User: The surface in question is one face of a bacterial response regulator from Methylocystis echinoides, where greasy strand residues lie beside acidic ones and loops close in from the sides. The binder covering it is a nanobody. Each chain is numbered straight through from its first residue.
Target, response regulator: MRLLIIEENAIIGEDLELSALDLGFREIMRAHDEAAAIEMARAHPPDLIVCDVRLGASTPGVRAVNEILHHGPAAIVFLTGLLPGNEIVVDDAGVAMLGKPFNTRGLREAISRTTTKPAGSYVQVVIR
Starting nanobody: QVQLQESGGGLVQAGGSLRLSCAASGNVSSIFVAGWYRQAPGKEREFVAGIFGSGTTYADSVKGRFTISRDNAKNTVYLQMNSLKPEDTAVYYCAALSEDDGNTYWGQGTQVTVSS

Co-folded model of the target and the binder:
Amino acid sequence: MRLLIIEENAIIGEDLELSALDLGFREIMRAHDEAAAIEMARAHPPDLIVCDVRLGASTPGVRAVNEILHHGPAAIVFLTGLLPGNEIVVDDAGVAMLGKPFNTRGLREAISRTTTKPAGSYVQVVIR
Amino acid sequence: QVQLQESGGGLVQAGGSLRLSCAASGNVSSIFVAGWYRQAPGKEREFVAGIFGSGTTYADSVKGRFTISRDNAKNTVYLQMNSLKPEDTAVYYCAALSEDDGNTYWGQGTQVTVSS
């Protein structure tokens, strides 16, 4: 199982990687921005993406995830500061949102509640 | 940018109900997750409820009494508060996270006062 972490903050990205190692992931990629995430996913298609919603002022995390989903199936966990730490909500498409700060238990539960989206899927925003 | 405006607060007796509204304007199609927080005098702001798509989550202190919902036609998020208690007295804030920039936007707050 291959994990792609999309996180701009290097310290948070390292904490995510350590938590993923504790959960038994052995193939872990880290991208700091949209362009790097898309390039890595093309070269090494991930099974799971853990993505911070904020990838800088002009690059939304949803954009990176949707580009990756265009080319292959993946399961999605978004990270947000809006929810309390370790709080989880899952939308009707099976995409999980996990509150920051979180621990390994919170990450494991979010991963257990997310479902694989087929290739060509699109993560939609809340208010339409 | 997103602007949030709360309404529906007021004075109610214990055991009563109120419905709070959070009307969104601006780039509303960028709202990725929304929620309600509250702050009682002299206390930290605390999470009440969140909504992501059809998924909802609640603070333990309000489960079974409060319901978060949305009406996309009106760009509005609601908080139905039933079985109100004096300890629910607080300023209630609506918050929304925009996926365009990852920023959280806040309303100005609406006062809820529950008398015994």
What holds the two together at the start, and how far can the answers be trusted?

Expert: Structures and binding effects here are all computed predictions; nothing has been measured. In the starting model, binder F32 sits in CDR1 against target V53, V62, F78, M97, V123 and V125. Binder F52, in CDR2, covers target V89, D91, V95, M97 and V126. Nearby, binder T57 hydrogen-bonds to target E87. Binder V33 and Y37 meet target L82, F47 meets target L83 and P84, and in CDR3 L97 touches target V53 and L82 while N103 hydrogen-bonds to target R54.

User: Take F52 first, with its five target neighbours V89, D91, V95, M97 and V126. Say we engineer F52G into the binder. Gain, loss, or no real change in binding?

Expert: Loss, and a large one, is the prediction. The model no longer settles on a dependable placement for G52, so it offers no new contacts to read. A likely reason is that glycine has no side chain to cover the greasy patch that phenylalanine filled. The starting design remains the current lead.

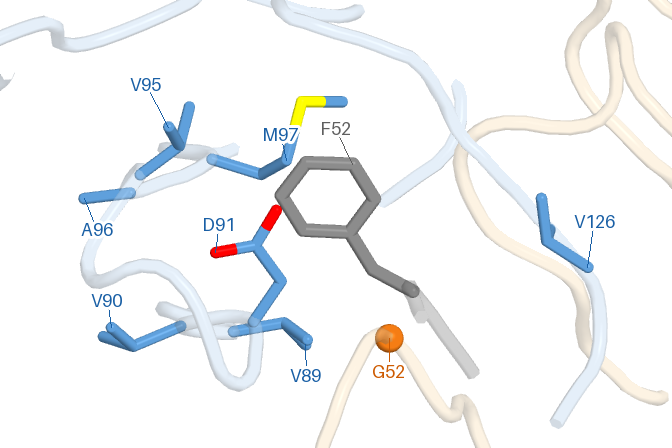
Close-up of F52G, old side chain gray and new one orange, with target residues V89, V90, D91, V95, A96, M97 and V126 in blue. Dashes in these pictures mark polar contacts in a single prediction; the description keeps to bonds found in a majority of the models.

User: Now F52A, which replaces the same phenylalanine and its same contacts with a single methyl group. Does F52A bring about stronger binding than that of the current lead?

Expert: No, binding is predicted to weaken, again by a wide margin. A52 keeps only target V89 of the five neighbours. Binder S54 picks up a hydrogen bond to target D92, but that doesn't rescue the candidate. Alanine is probably too small to span this patch. The lead is unchanged.

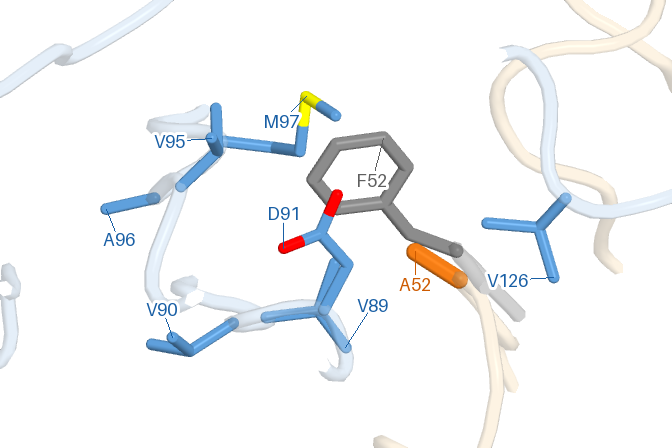
Close-up of F52A, with target residues V89, V90, D91, V95, A96, M97 and V126.

User: Valine is bulkier than alanine and still greasy. What would you expect if F52V were applied to the lead, where F52 touches those same five target residues?

Expert: Expect much weaker binding, according to the predictions. V52 has no reliably modelled position, so its contacts can't be compared. Being greasy is apparently not enough; valine is still much smaller than phenylalanine and lacks the aromatic ring. F52 stays in the lead.

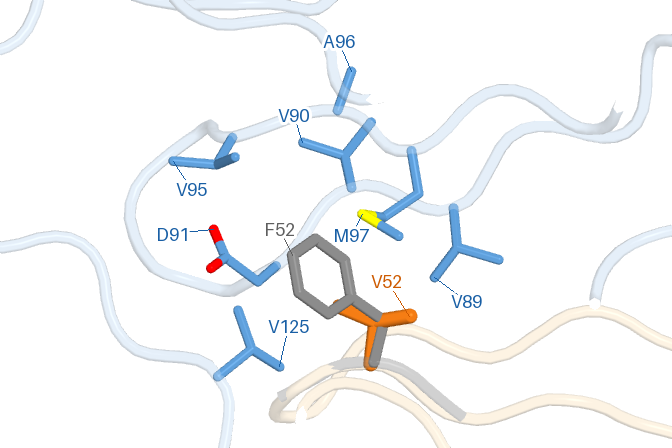
Close-up of F52V, with target residues V89, V90, D91, V95, A96, M97 and V125.

User: Over in CDR3, G102 only grazes target V53 and R54. Say we engineer G102R into the binder. Gain, loss, or no real change?

Expert: A large loss, as modelled. The placement of R102 is not trustworthy enough to list contacts. One plausible reason is charge: the new arginine arrives close to target R54, which is also positive. G102 is kept.

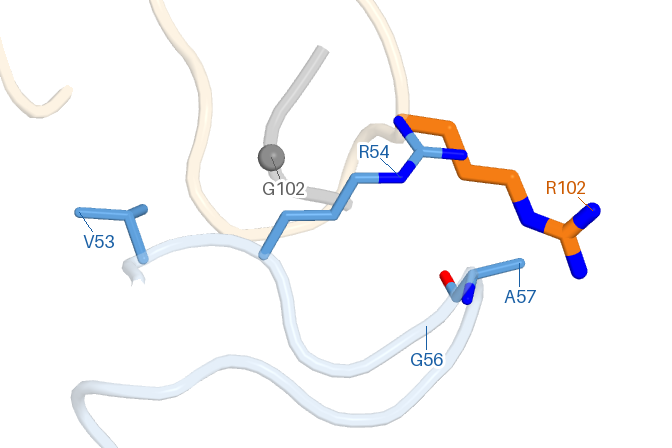
Close-up of G102R, laid onto the earlier design's pose, with target residues V53, R54, G56 and A57.

User: Next, two substitutions together, V33L and G102S. V33, in CDR1, touches target L82 and M97, and G102 has only that slight contact with target V53 and R54. Does the pair bring about stronger binding than that of the current lead?

Expert: Yes, stronger binding is predicted, a plain gain. L33 keeps target L82 and M97 and adds L83. The S102 side chain hydrogen-bonds to the backbone of target V53 and T59, while its own backbone bonds to target R54. Elsewhere, binder I31 loses a backbone hydrogen bond to target V126. The larger greasy side chain and the added hydroxyl both look suited to their surroundings, but this candidate can't say which matters. The current lead now carries V33L and G102S.

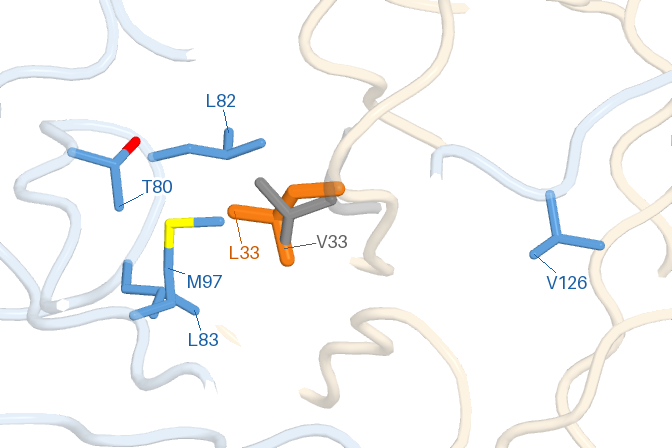
Close-up of V33L, with target residues T80, L82, L83, M97 and V126.

User: Another pair, F52R with T57L. In the lead, F52 lies against target V89, D91, V95 and M97, while T57 hydrogen-bonds to target E87 and also touches V89. What would you expect if both were applied?

Expert: Expect far weaker binding, on these predictions. Neither R52 nor L57 is placed with confidence. Arginine puts a charge where a greasy ring had been, and leucine cannot make threonine's side-chain hydrogen bond; either could contribute, and the pair doesn't separate them. Both substitutions are dropped.

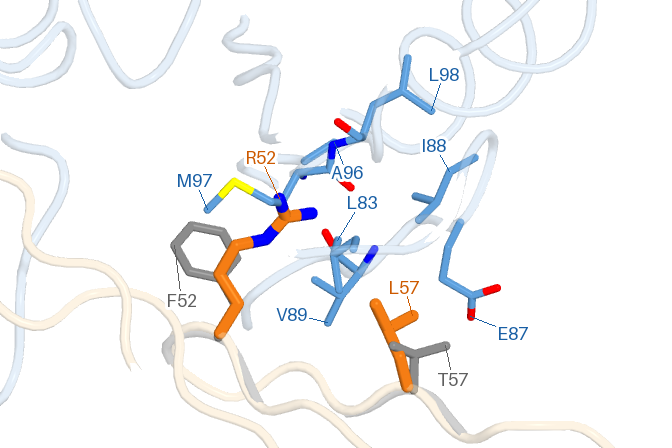
Close-up of F52R and T57L, laid onto the earlier design's pose, with target residues L83, E87, I88, V89, A96, M97 and L98.

User: S29, in CDR1, has no more than a marginal contact with target V125. Say we engineer S29V into the binder. Gain, loss, or no real change?

Expert: A gain, in the model's estimate, and a plain one. Yet V29 has no lasting contact with the target. Binder S102 shifts to reach target P60 and gives up its hydrogen bonds to V53 and R54. These contacts don't explain the improvement. S29V joins V33L and G102S in the current lead.

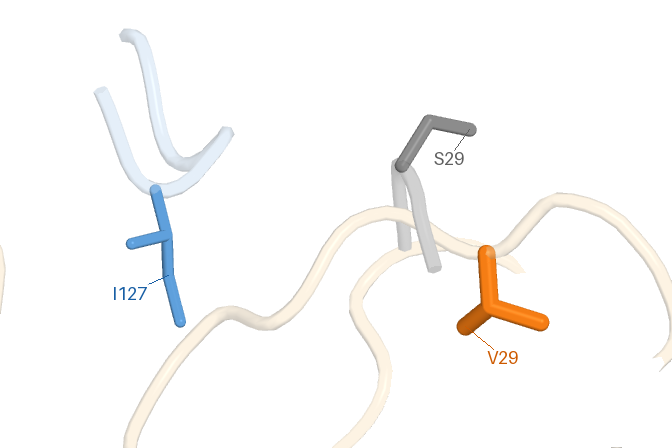
Close-up of S29V, with target residue I127.

User: Back to T57, with its hydrogen bond to target E87 and its contact with V89, and this time F52 is left alone. Does T57I bring about stronger binding than that of the current lead?

Expert: No, binding is predicted to weaken greatly. I57 still touches target E87 but loses the hydrogen bond and V89. Binder S54 also loses its hydrogen bonds to target D92. Isoleucine has no hydroxyl to offer the acidic E87, which probably accounts for part of the loss. T57 stays.

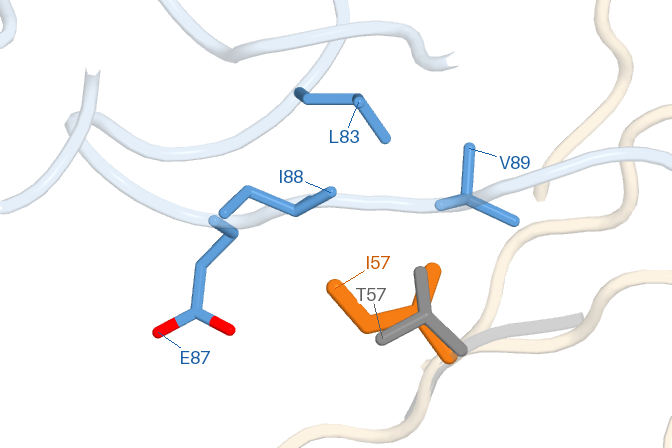
Close-up of T57I, with target residues L83, E87, I88 and V89.

User: S102 now sits against target R54 and P60. What would you expect if S102A were applied, removing the hydroxyl?

Expert: Expect roughly unchanged binding, by the predictions. A102 touches the same two target residues. Since S102 had no hydrogen bond to the target in this version of the lead, its hydroxyl was probably adding little. The lead keeps S102.

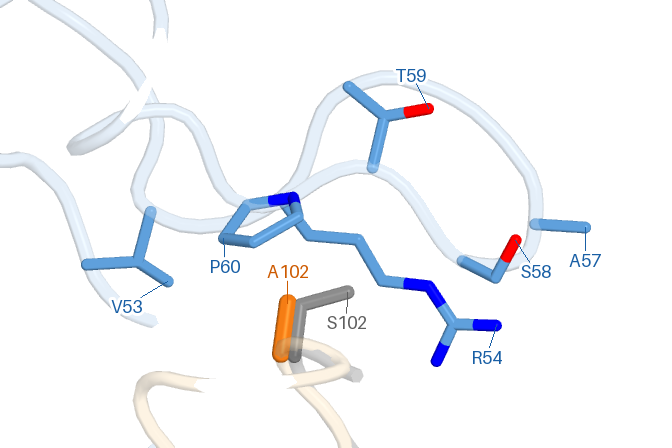
Close-up of S102A, with target residues V53, R54, A57, S58, T59 and P60.

User: F32 reaches into a greasy pocket formed by target V53, V62, F78, M97, V123 and V125. Say we engineer F32K into the binder. Gain, loss, or no real change?

Expert: Loss, predicted to be large. K32 forms a salt bridge with target D91 and touches Q124 and V125, but the whole binder shifts and the other pocket contacts go. The new charge pair seems not to repay the lost greasy contact. F32 is retained.

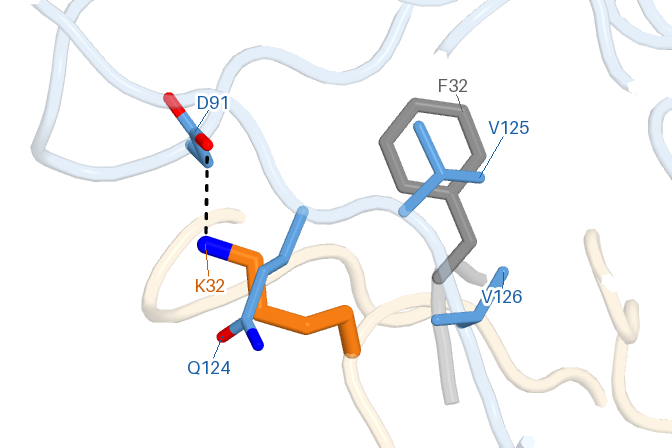
Close-up of F32K, with the old binder laid onto the new pose and target residues D91, Q124, V125 and V126.

User: And a small, uncharged replacement for F32, which has those same six pocket neighbours? Does F32T bring about stronger binding than that of the current lead?

Expert: No, much weaker binding is predicted. The T32 side chain hydrogen-bonds to the backbone of target V125, but V125 is the only pocket residue it still touches. Threonine is likely too small and too polar to replace the ring. The lead stands.

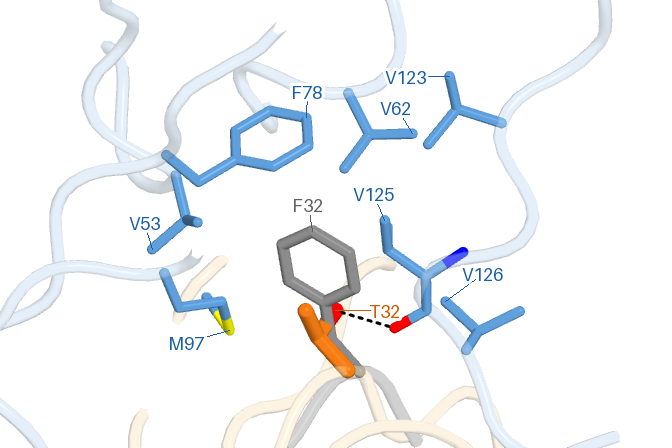
Close-up of F32T, with target residues V53, V62, F78, M97, V123, V125 and V126.

User: Then leucine at both aromatic positions, F32L with F52L. F32 fills the pocket just described, and F52 covers target V89, D91, V95 and M97. What would you expect?

Expert: Expect weaker binding, a plain loss in the predictions. L32 keeps target V62, M97 and V125; L52 keeps V89, D91 and M97 and gains V125. Leucine preserves the greasy character but is smaller than phenylalanine and not aromatic, which may be why contacts are lost. The two effects can't be separated, and neither substitution is carried forward.

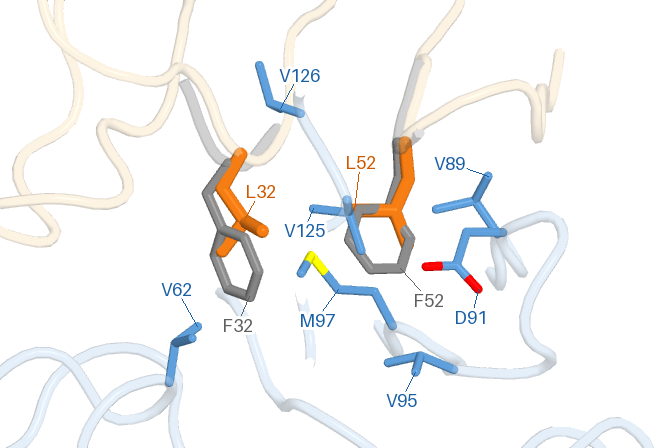
Close-up of F32L and F52L, with target residues V62, V89, D91, V95, M97, V125 and V126.

User: S98, in CDR3, has no settled contact with the target. Say we engineer S98M into the binder. Gain, loss, or no real change?

Expert: A plain gain is predicted. M98 doesn't touch the target steadily either. Around it, binder L97 gains contact with target L82, and S102 regains a backbone hydrogen bond to R54 and adds a side-chain one to the backbone of A57, while binder E99 loses V62 and V125. Those mixed changes leave the cause open. The current lead now holds S29V, V33L, S98M and G102S.

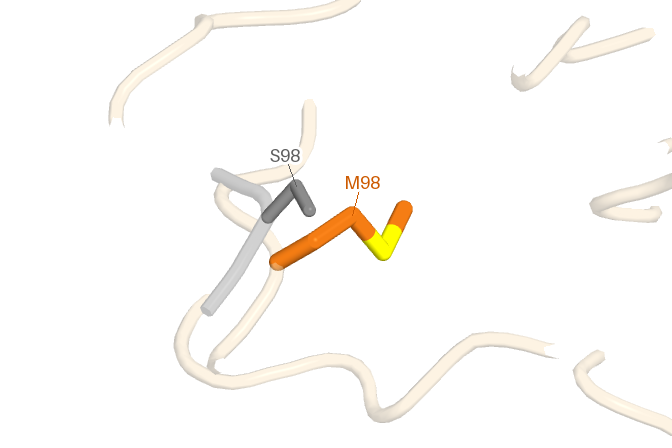
Close-up of S98M, where no target residue is near enough to be drawn.

User: In this lead, S102 touches target R54, S58 and T59. Its side chain hydrogen-bonds to the backbone of A57 and S58, and its backbone bonds to R54. Does S102T bring about stronger binding than that of the current lead?

Expert: No; predicted binding matches the lead. T102 touches target R54, A57, S58 and T59 and keeps the side-chain hydrogen bond to the backbone of A57, though the other two are gone. Threonine is only slightly larger and keeps the hydroxyl, so a similar result is reasonable. S102 remains.

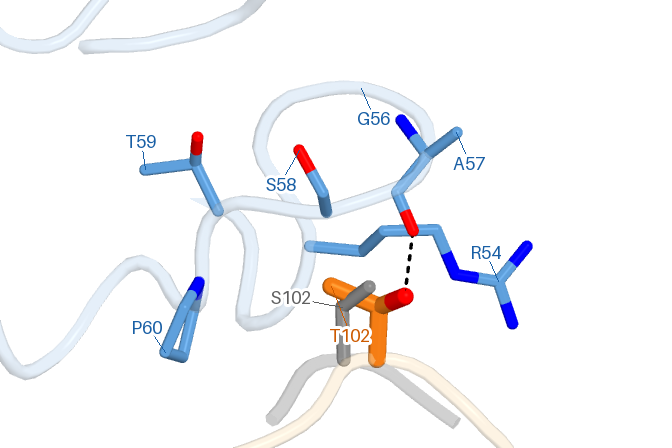
Close-up of S102T, with target residues R54, G56, A57, S58, T59 and P60.

User: Now F52G with S54A. F52 lies over target V89, D91, V95 and M97, and the S54 side chain hydrogen-bonds to the backbone of target D92. What would you expect if both were applied?

Expert: Expect much weaker binding, as computed. Neither new residue has a dependable position. The pair removes both a large aromatic side chain and a hydroxyl, so S54A's own share is unknown. The lead is unchanged.

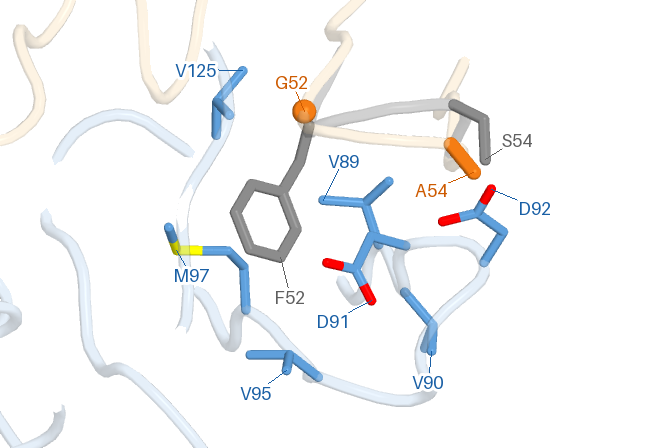
Close-up of F52G and S54A, laid onto the earlier design's pose, with target residues V89, V90, D91, D92, V95, M97 and V125.

User: One more pair, I31R with F32G. I31 brushes target V125, while F32 fills the pocket of V62, F78, M97, V123 and V125. Say we engineer both into the binder. Gain, loss, or no real change?

Expert: A plain loss, by prediction. R31 forms a salt bridge with target D92, but G32 makes only slight contact with V125, V126 and I127. The new charge pair probably doesn't make up for the emptied pocket, though the substitutions weren't tested apart. Neither is kept.

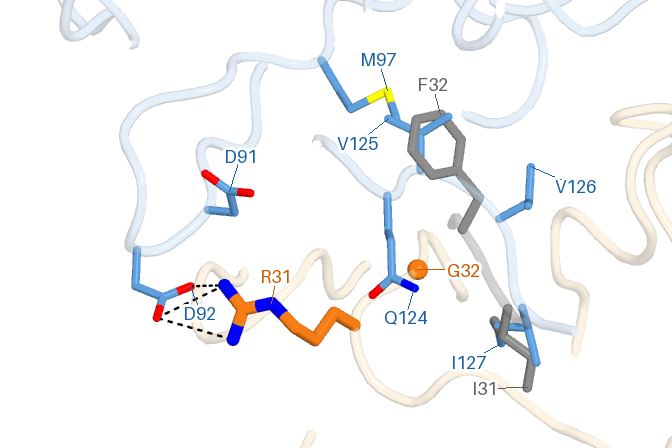
Close-up of I31R and F32G, with target residues D91, D92, M97, Q124, V125, V126 and I127.

User: So which design comes out best overall?

Expert: The lead with S29V, V33L, S98M and G102S. Its binding is predicted to be far stronger than the starting design's, and its interface is modelled with confidence.
Best design: QVQLQESGGGLVQAGGSLRLSCAASGNVVSIFLAGWYRQAPGKEREFVAGIFGSGTTYADSVKGRFTISRDNAKNTVYLQMNSLKPEDTAVYYCAALMEDDSNTYWGQGTQVTVSS

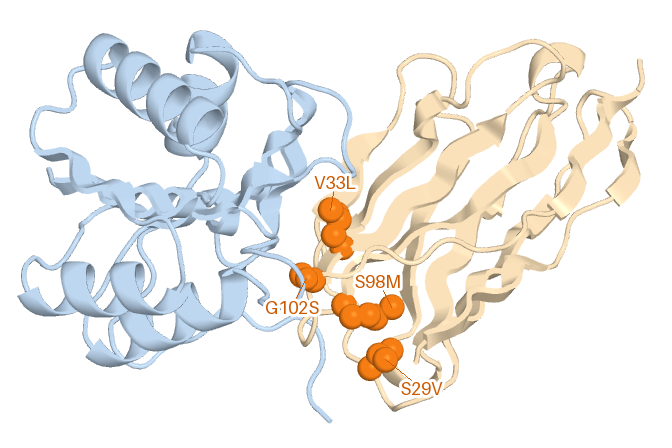
The whole final complex, target pale blue and binder pale orange, with the side chains that differ from the start shown as orange spheres.

User: What does this target want from a binder, then?

Expert: The predictions favor large aromatic side chains at two binder positions. F52 covers target V89, D91, V95 and M97; glycine, alanine and valine each cost a great deal there on their own. F32 fills the pocket around target V62, F78, M97, V123 and V125, and lysine or threonine alone is heavily penalized. Leucine at both positions together also loses, though less severely.

At 57, they favor threonine, which can hydrogen-bond to target E87. Isoleucine alone fares far worse; leucine does too, but only alongside F52R.

At 102, a small residue suits the loop around target R54 and A57. Serine, alanine and threonine come out about equal, so the hydroxyl seems optional, while arginine in place of the original glycine does badly. Leucine at 33 fits beside target L82 and M97, but its gain arrived together with G102S. Valine at 29 and methionine at 98 help for reasons the contacts don't show.

What to avoid is shrinking or charging the two aromatic positions. New salt bridges to target D91 or D92 accompanied predicted losses whenever F32 was given up for them.